# Point mutations in a nanobody designed against a Ferrimonas chalcone isomerase-like protein

The starting design was a 119-residue nanobody (VHH) modelled against a chalcone isomerase-like protein from Ferrimonas, which it engaged mainly through CDR3. All structures and binding effects described here are computed predictions, and experiments might show otherwise.

Target sequence (possibly one domain of the protein): MVSSTLVALSLVLSQASPLAALQPVGETRLKVLWFEVYNARLYSHNGDYNGIQAPLALELEYLRDIDADDLVEKTREEWQRLGLYRADQSEPWLNRLSTLWPDVEKGDRLTLKLEPDHSAFYFNDQPLGRVDGGGFGLSFVAIWLHPEARYPKLRSQLIGD

Starting nanobody: QVQLVESGGGMVQPGGSLRLSCAASGFTFSNYEMSWVRRAPGKGPEWVSYIDKDGSQKLYADSVKGRFTISRDNAKNTLYLQMNSLKPEDTALYYCARIELLLVPSVYWGQGTQVTVSS

Predicted complex (target, then binder):
Amino acid sequence: MVSSTLVALSLVLSQASPLAALQPVGETRLKVLWFEVYNARLYSHNGDYNGIQAPLALELEYLRDIDADDLVEKTREEWQRLGLYRADQSEPWLNRLSTLWPDVEKGDRLTLKLEPDHSAFYFNDQPLGRVDGGGFGLSFVAIWLHPEARYPKLRSQLIGD
Amino acid sequence: QVQLVESGGGMVQPGGSLRLSCAASGFTFSNYEMSWVRRAPGKGPEWVSYIDKDGSQKLYADSVKGRFTISRDNAKNTLYLQMNSLKPEDTALYYCARIELLLVPSVYWGQGTQVTVSS
């Protein structure tokens, strides 16, 4: 019996971890009041942060259950707050996210890996899908890494300061 | 604009009861989890209770468990806190809160309603 388990294992073994060739830059645990929201880890080619540019990877390990639609709507809100929202560009990106992202349960990891010409999402190290073009990834990680990001202390810890 | 308006506070004797209400507007109330938070004199905010979108899951701080009941009426856009067997240590400013724990969190709360339990 070549089982579904054997096929799944072969796929996992044939694909390197999205983080295997990257070096850790910084990490933090986001706490709001009495809630722990996620662990966040930033990776780069050499472990140094040199601004919002590829290659970078951001991994969020959720400590709570979250609906995917809520994550998409929050992405729109944060892009608007940062002055990065443009309807002709951002709405196609948000529509793509709504088809890519599953609901998240406590313990799940969502990873975005930025390349110069696309970004790729991974869910618990499995490929989820990609967004073509270099602009999406830069705008997405800006939510955490922009100088005006909502939580300056979290940004500081992620970039290794 | 998100608005949360708490009411129903007042002065009661130990062992008494109060029912707090929170009127919500400026957002689709039934799409959001809600919490009660309190701030006692000279202390930081303390979580009291949580209720999910449809009211099927309710959580309480150990200090109020068995005495307080959170509920919601999504048709009326209203959150409630029934407080029974009140103690002097329950004296605080009580806030209705919408807490979003997404990507980068957001916290919304109103001006609060004062509960005073006289010793």
């Amino acid at each position: 019996m070549v089982s579904s388990t054997l096929v799944a294992l072969s796929l996992v073994l044939s694909q390197a971890s999205p983080l295997a060739a990257l070096q850790p830059v910084g990490e933090t645990r986001l706490k709001v009041l009495w809630f722990e929201v996620y662990n966040a880890r930033l990776y780069s080619h050499n472990g140094d942060y040199n601004g919002i540019q590829a290659p970078l990877a951001l991994e969020l390990e959720y400590l709570r259950d979250i609906d995917a639609d809520d994550l998409v709507e929050k992405t729109r809100e944060e892009w608007q707050r940062l002055g990065l929202y443009r309807a002709d560009q951002s709405e196609p990106w948000l529509n793509r996210l709504s088809t890519l992202w599953p609901d998240v349960e406590k313990g799940d990891r969502l990873t975005l890996k930025l390349e110069p010409d696309h970004s790729a999402f991974y869910f618990n190290d499995q490929p989820l899908g990609r967004v073509d073009g270099g602009g999406f990834g830069l705008s997405f990680v800006a939510i955490w890494l922009h100088p005006e990001a909502r939580y300056p202390k979290l940004r500081s810890q992620l970039i290794g300061d | 604009q998100v608005q949360l308006v708490e009411s129903g506070g007042g002065m009661v004797q130990p062992g008494g009861s109060l029912r707090l209400s929170c009127a919500a507007s400026g957002f689709t109330f039934s799409n959001y989890e809600m919490s009660w938070v309190r701030r006692a004199p000279g202390k930081g905010p303390e979580w009291v209770s949580y209720i999910d979108k449809d009211g099927s899951q309710k959580l309480y701080a150990d200090s109020v468990k068995g005495r307080f009941t959170i509920s919601r009426d999504n048709a009326k856009n209203t959150l409630y806190l029934q407080m029974n067997s009140l103690k002097p240590e329950d004296t605080a400013l009580y806030y209705c809160a919408r807490i979003e724990l997404l990507l980068v969190p957001s916290v919304y709360w109103g001006q609060g309603t004062q509960v005073t339990v006289s010793s």

Residues are numbered sequentially along each chain, without an antibody numbering scheme. In CDR3, the hydrophobic stretch from L101 to P105 lay against strands, helices and loops of the target, while the flanking E100 and S106 formed a salt bridge and a hydrogen bond, respectively, with target K74. Binder V37, W47 and I99 gathered around W34 in a target loop, and binder V107 and W109 met the adjacent L33. From CDR2, K53 formed salt bridges with target D67 and D70.

Each design was made from, and compared with, the best sequence so far, called the baseline.

## 1. S106P

Binder S106, which hydrogen-bonded to K74 on a target helix, was replaced with proline. Predicted binding was far weaker, and serine was retained. The mutant could not be placed reliably on the target. Proline removes the hydroxyl and the backbone NH and restricts the loop's shape, any of which could have contributed.

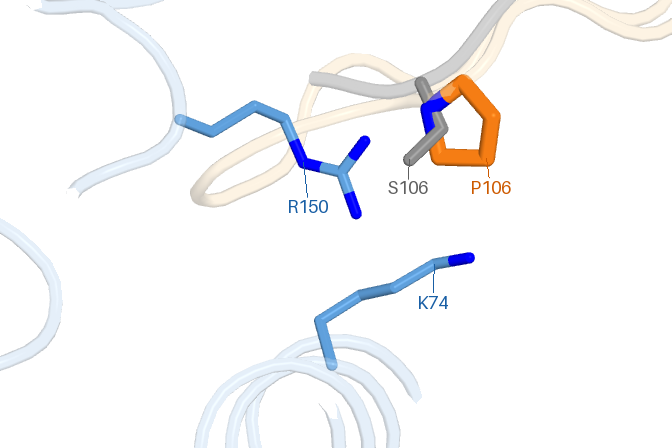
S106P near target K74 and R150, with the old side chain in gray, the new one in orange and target residues in blue. In every panel, a dashed line is a polar contact in that particular model; a bond that most other predictions lack is treated as absent in the text.

## 2. L101I

Isoleucine replaced binder L101, which rested against target V32, F35, V37 and R64. The design scored below the baseline and was set aside. No dependable model of the complex emerged. Because the two residues are isomers, shape is the likely cause: isoleucine branches at the β-carbon, closer to the backbone.

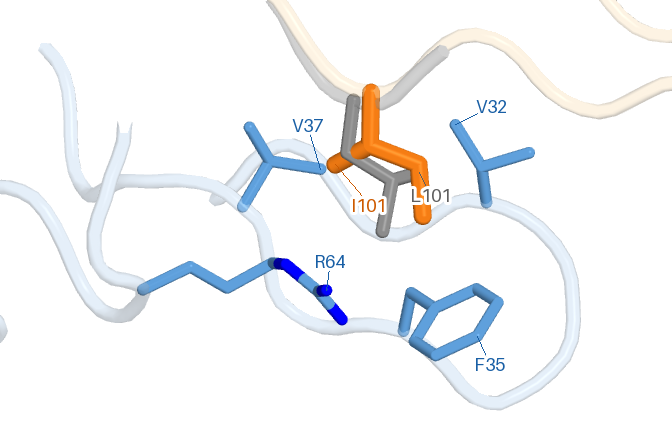
L101I with target V32, F35, V37 and R64.

## 3. P105F

Binder P105 contacted target L30, V32 and Y151 and made a backbone hydrogen bond to Y151. Changing it to phenylalanine was predicted to impair binding severely, so proline stayed. The binding mode became uncertain. The aromatic ring may have been too large, or the loop may have needed proline's rigidity.

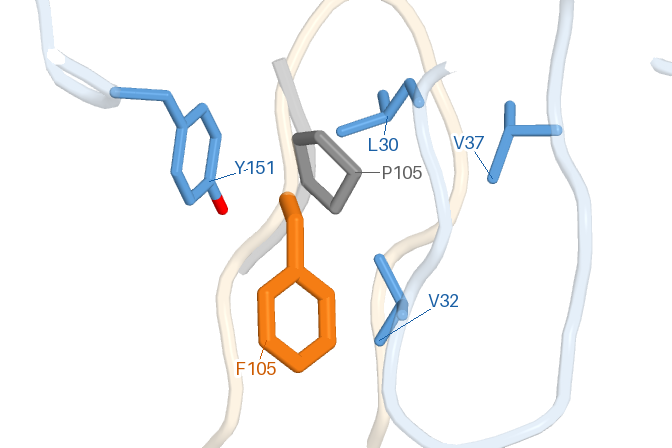
P105F beside target L30, V32, V37 and Y151.

## 4. L103W

Tryptophan was introduced at binder L103, which lay against the target's helical residues L71, K74, T75 and W144 and made backbone hydrogen bonds to Y38 and W144. Predicted binding was essentially unchanged, and the baseline kept leucine.

The indole reached target L60, Y62, W101, L110 and F140 and hydrogen-bonded to T75, while the backbone bond to W144 was lost. This pocket appeared to have room for a large side chain, although the added contacts brought no net benefit.

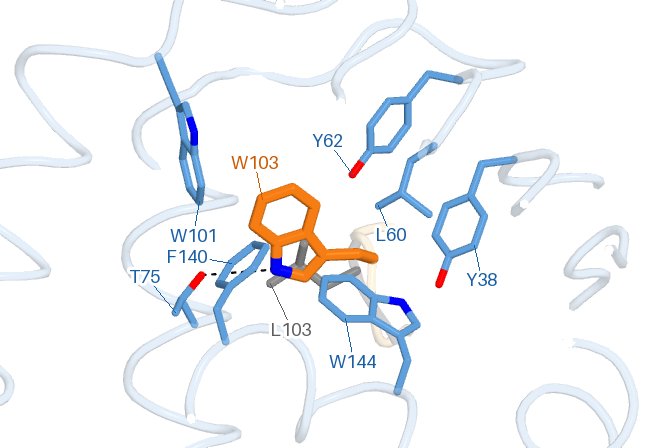
L103W among target Y38, L60, Y62, T75, W101, F140 and W144.

## 5. L103V

The same binder leucine, seated against target L71, K74, T75 and W144, was shortened to valine. This design was predicted to bind far worse and was dropped. It gave no trustworthy contacts to examine. Since leucine and tryptophan performed alike, the pocket probably requires more reach than a short, β-branched residue provides.

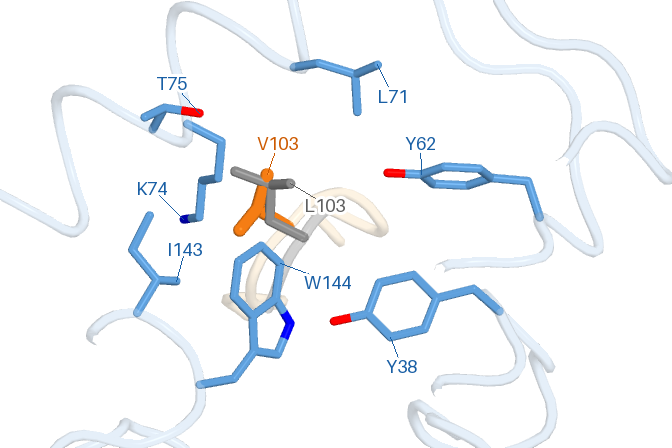
L103V with target residues including L71, K74, T75 and W144.

## 6. P105W

Tryptophan took the place of binder P105, between target L30, V32 and Y151. The result scored far below the baseline, which was retained. The nanobody's position was poorly defined. As with phenylalanine, a compact ring that constrains the backbone had been exchanged for a bulky aromatic group, and either the bulk or the added freedom could explain the loss.

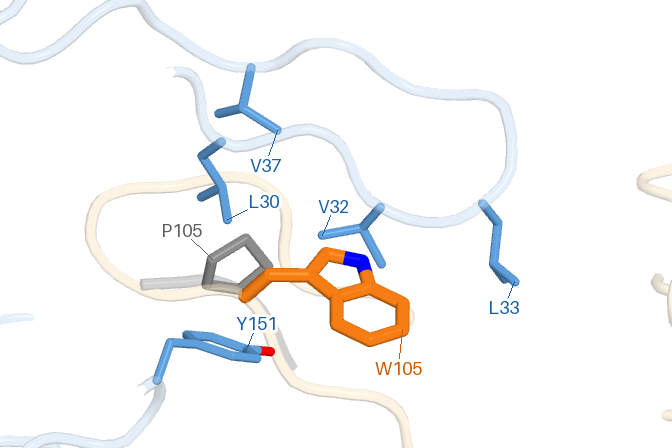
P105W near target L30, V32, L33, V37 and Y151.

## 7. P105L

Binder P105 was next changed to leucine, altering the contact with target L30, V32 and Y151. Predicted binding was greatly reduced, and the mutation was not kept. No convincing complex was obtained. With an aliphatic replacement faring badly alongside the aromatic ones, hydrophobicity seemed insufficient here, and proline's compactness or backbone geometry probably mattered.

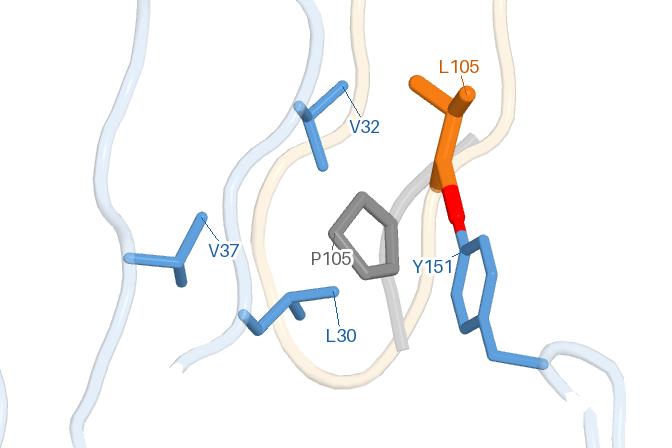
P105L with target L30, V32, V37 and Y151.

## 8. V104Q

Glutamine replaced binder V104, which touched target E78, I143, R150 and Y151. Predicted binding was stronger, and this design became the baseline.

Q104 kept those neighbours and added a hydrogen bond to the backbone of target I143, along with a backbone hydrogen bond to target K74. The site is partly polar, and a flexible side chain ending in an amide plausibly satisfied a group that valine could only lie beside.

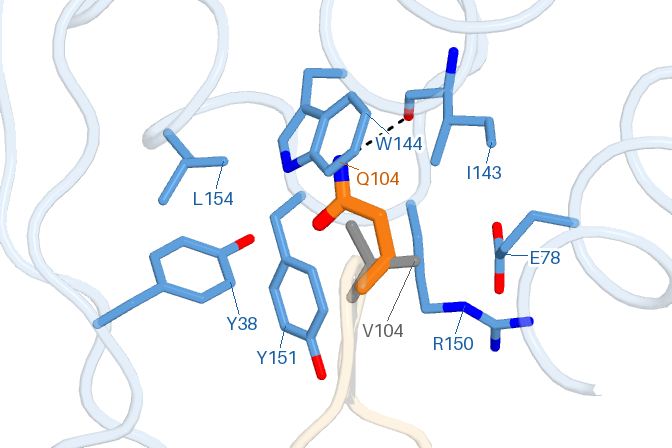
V104Q among target residues including E78, I143, R150 and Y151.

## 9. L101I

With Q104 in place, isoleucine was again substituted for binder L101, next to target V32, F35, V37 and R64. The design was predicted to bind far worse than the baseline, and leucine remained. Its placement was unreliable. The recurrence in a second background suggested a local problem with side-chain shape.

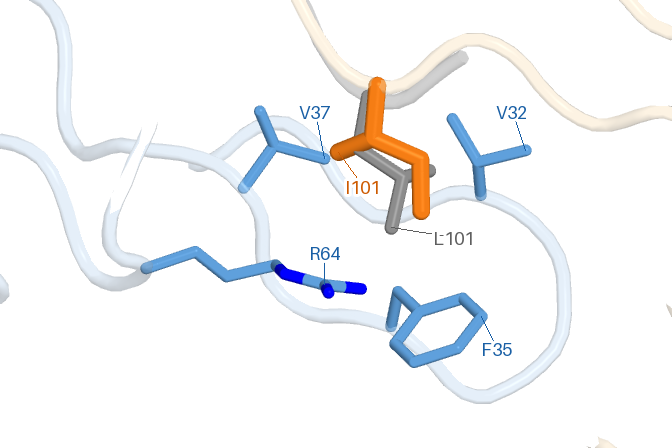
L101I beside target V32, F35, V37 and R64.

## 10. V107F

Binder V107, in contact with L33 in the target loop, was enlarged to phenylalanine. The design scored about level with the baseline and was not carried forward.

F107 touched target V32 as well as L33. Elsewhere, binder E33 gained a salt bridge with target R64, and binder Y50 met target F35. However, binder P45, L102 and P105 lost contact with target W34, L71 and V37, respectively. These gains and losses may have cancelled.

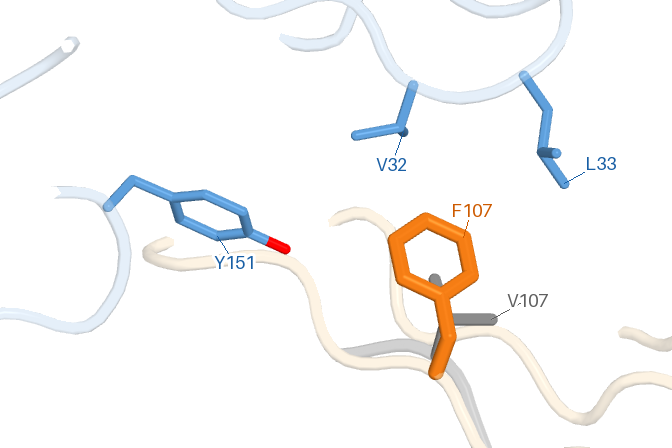
V107F with target V32, L33 and Y151.

## 11. Q104Y

Tyrosine replaced binder Q104, which hydrogen-bonded to the backbone of target I143 and lay against E78, R150 and Y151. The mutation was predicted to impair binding greatly, so glutamine was kept. No bound arrangement could be assigned with confidence. Tyrosine can also donate a hydrogen bond, but its rigid ring probably could not put the donor where the amide had been.

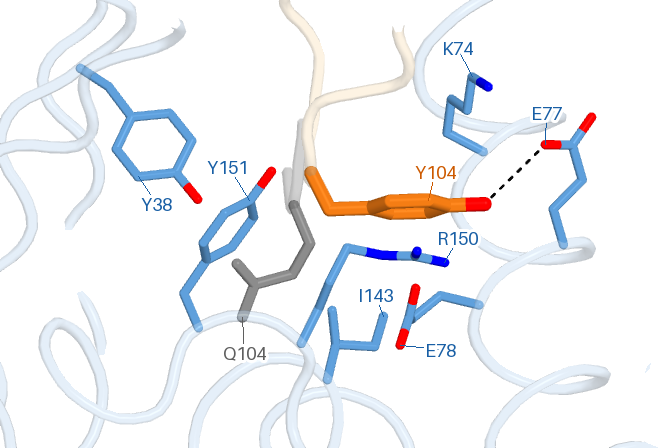
Q104Y near target residues including K74, E78, I143, R150 and Y151.

## 12. L101V

Binder L101 was trimmed to valine at its contact with target V32, F35, V37 and R64. Predicted binding was much weaker, leaving the baseline as it was. The modelled complex was too uncertain to interpret. Valine and isoleucine are both β-branched, which supports the inference that branching next to the backbone suits this position poorly.

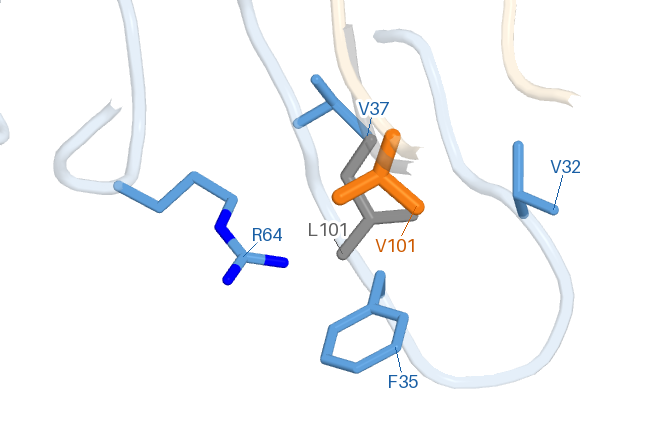
L101V with target V32, F35, V37 and R64.

## 13. L102F

Phenylalanine replaced binder L102, which lay on target I66 and the helical residues D70, L71 and K74. This design was predicted to bind better and became the baseline, now carrying L102F and V104Q.

F102 touched the same target residues, while neighbouring binder L103 exchanged its contact with target L71 for one with I143. The broad ring may have covered the helix surface more fully or adjusted the seating of the loop, but the contacts alone do not explain the gain.

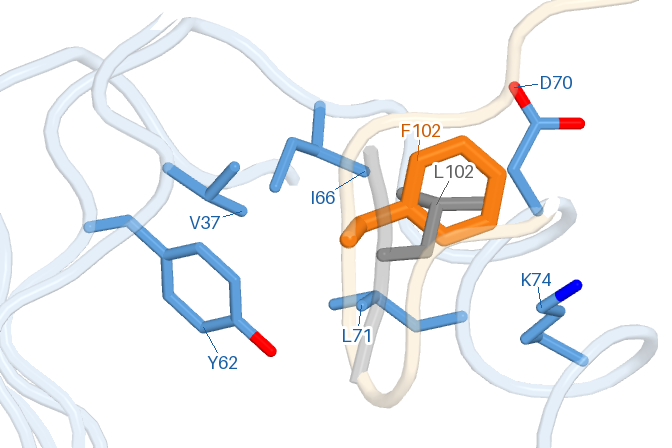
L102F among target V37, Y62, I66, D70, L71 and K74.

## 14. Q104Y

Tyrosine was introduced at binder position 104 in the F102 background, where glutamine contacted target E78, I143 and R150 and retained its hydrogen bonds to K74 and I143. The design scored far below the baseline and was discarded. Again it had no well-defined position on the target, suggesting that the change at position 102 had not made a ring here easier to accommodate.

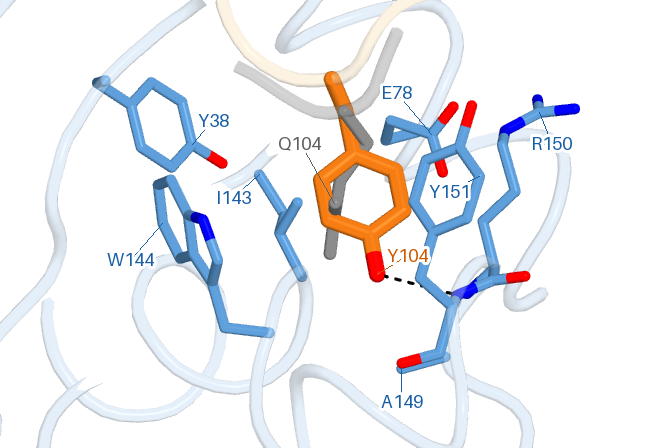
Q104Y with target residues including E78, I143, W144, R150 and Y151.

## 15. I99L

Binder I99, which in this baseline only grazed target L33, was changed to leucine. Predicted binding was greatly improved, and I99L joined L102F and V104Q in the baseline.

L99 settled against target F35, as did binder Y50 from CDR2, and binder E33 from CDR1 formed a salt bridge with target R64. Binder L101 lost contact with target V32 and V37. Moving the branch away from the backbone may have allowed closer packing around F35. The E33 and Y50 contacts had also appeared with V107F, without net benefit, so they may not account for the improvement by themselves.

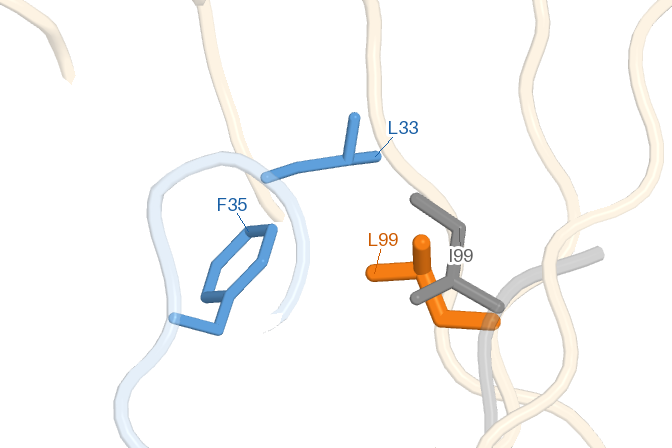
I99L beside target L33 and F35.

## 16. Q104F

Phenylalanine replaced binder Q104, which still touched target E78, I143 and R150 and hydrogen-bonded to K74 and I143. Predicted binding was sharply reduced, and the baseline kept glutamine.

The ring contacted target E78, I143, W144, R150 and Y151 but made none of glutamine's hydrogen bonds. The bonds from binder L103 to target Y62 and from binder S106 to target K74 also disappeared. New contacts, including a backbone hydrogen bond from binder L101 to target R64, did not compensate. Together with the tyrosine designs, this suggested that an aromatic ring here disturbs the loop's polar interactions.

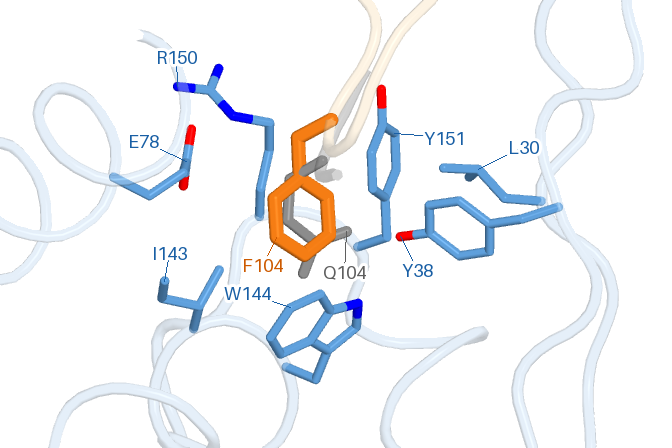
Q104F among target residues including E78, I143, W144, R150 and Y151.

## Final design and interface preferences

Design 15, carrying I99L, L102F and V104Q, ranked highest in the series and was predicted to bind far better than the starting nanobody.

Final sequence: QVQLVESGGGMVQPGGSLRLSCAASGFTFSNYEMSWVRRAPGKGPEWVSYIDKDGSQKLYADSVKGRFTISRDNAKNTLYLQMNSLKPEDTALYYCARLELFLQPSVYWGQGTQVTVSS

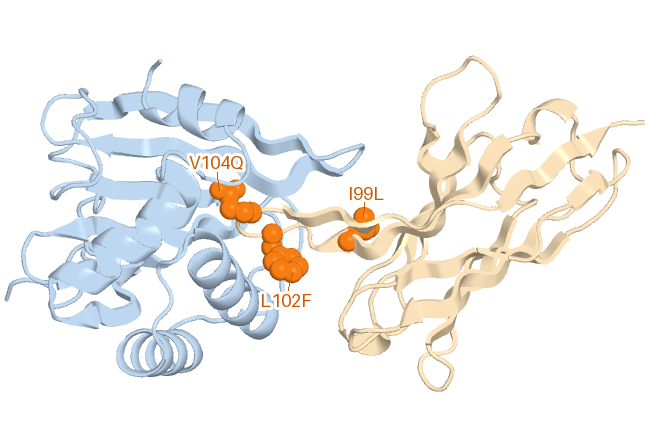
The whole final complex, with the target in pale blue, the binder in pale orange and side chains that differ from the start as orange spheres.

Against this target, the predictions favor a largely hydrophobic CDR3 with well-placed hydrogen bonds, carried by binder positions 99 to 106. Leucines at 99 and 101 suit target F35, and phenylalanine at 102 suits the surface formed by target I66, D70 and K74. Position 103 calls for a hydrophobic side chain with reach, for which leucine suffices. Glutamine is preferred at 104, where it bonds to the target backbone, followed by proline at 105 and serine at 106. Around this core, the modelled interface includes framework packing against target L33 and W34, and salt bridges from binder E33, K53 and E100, none of which was tested by mutation.

The predictions argue against β-branched residues at binder positions 99, 101 and 103, aromatic rings at 104, larger hydrophobic residues in place of P105, and proline at 106. Extra bulk at 103 or 107 added contacts without improving predicted binding, so side-chain shape and preserved hydrogen bonds appear to be better guides than size.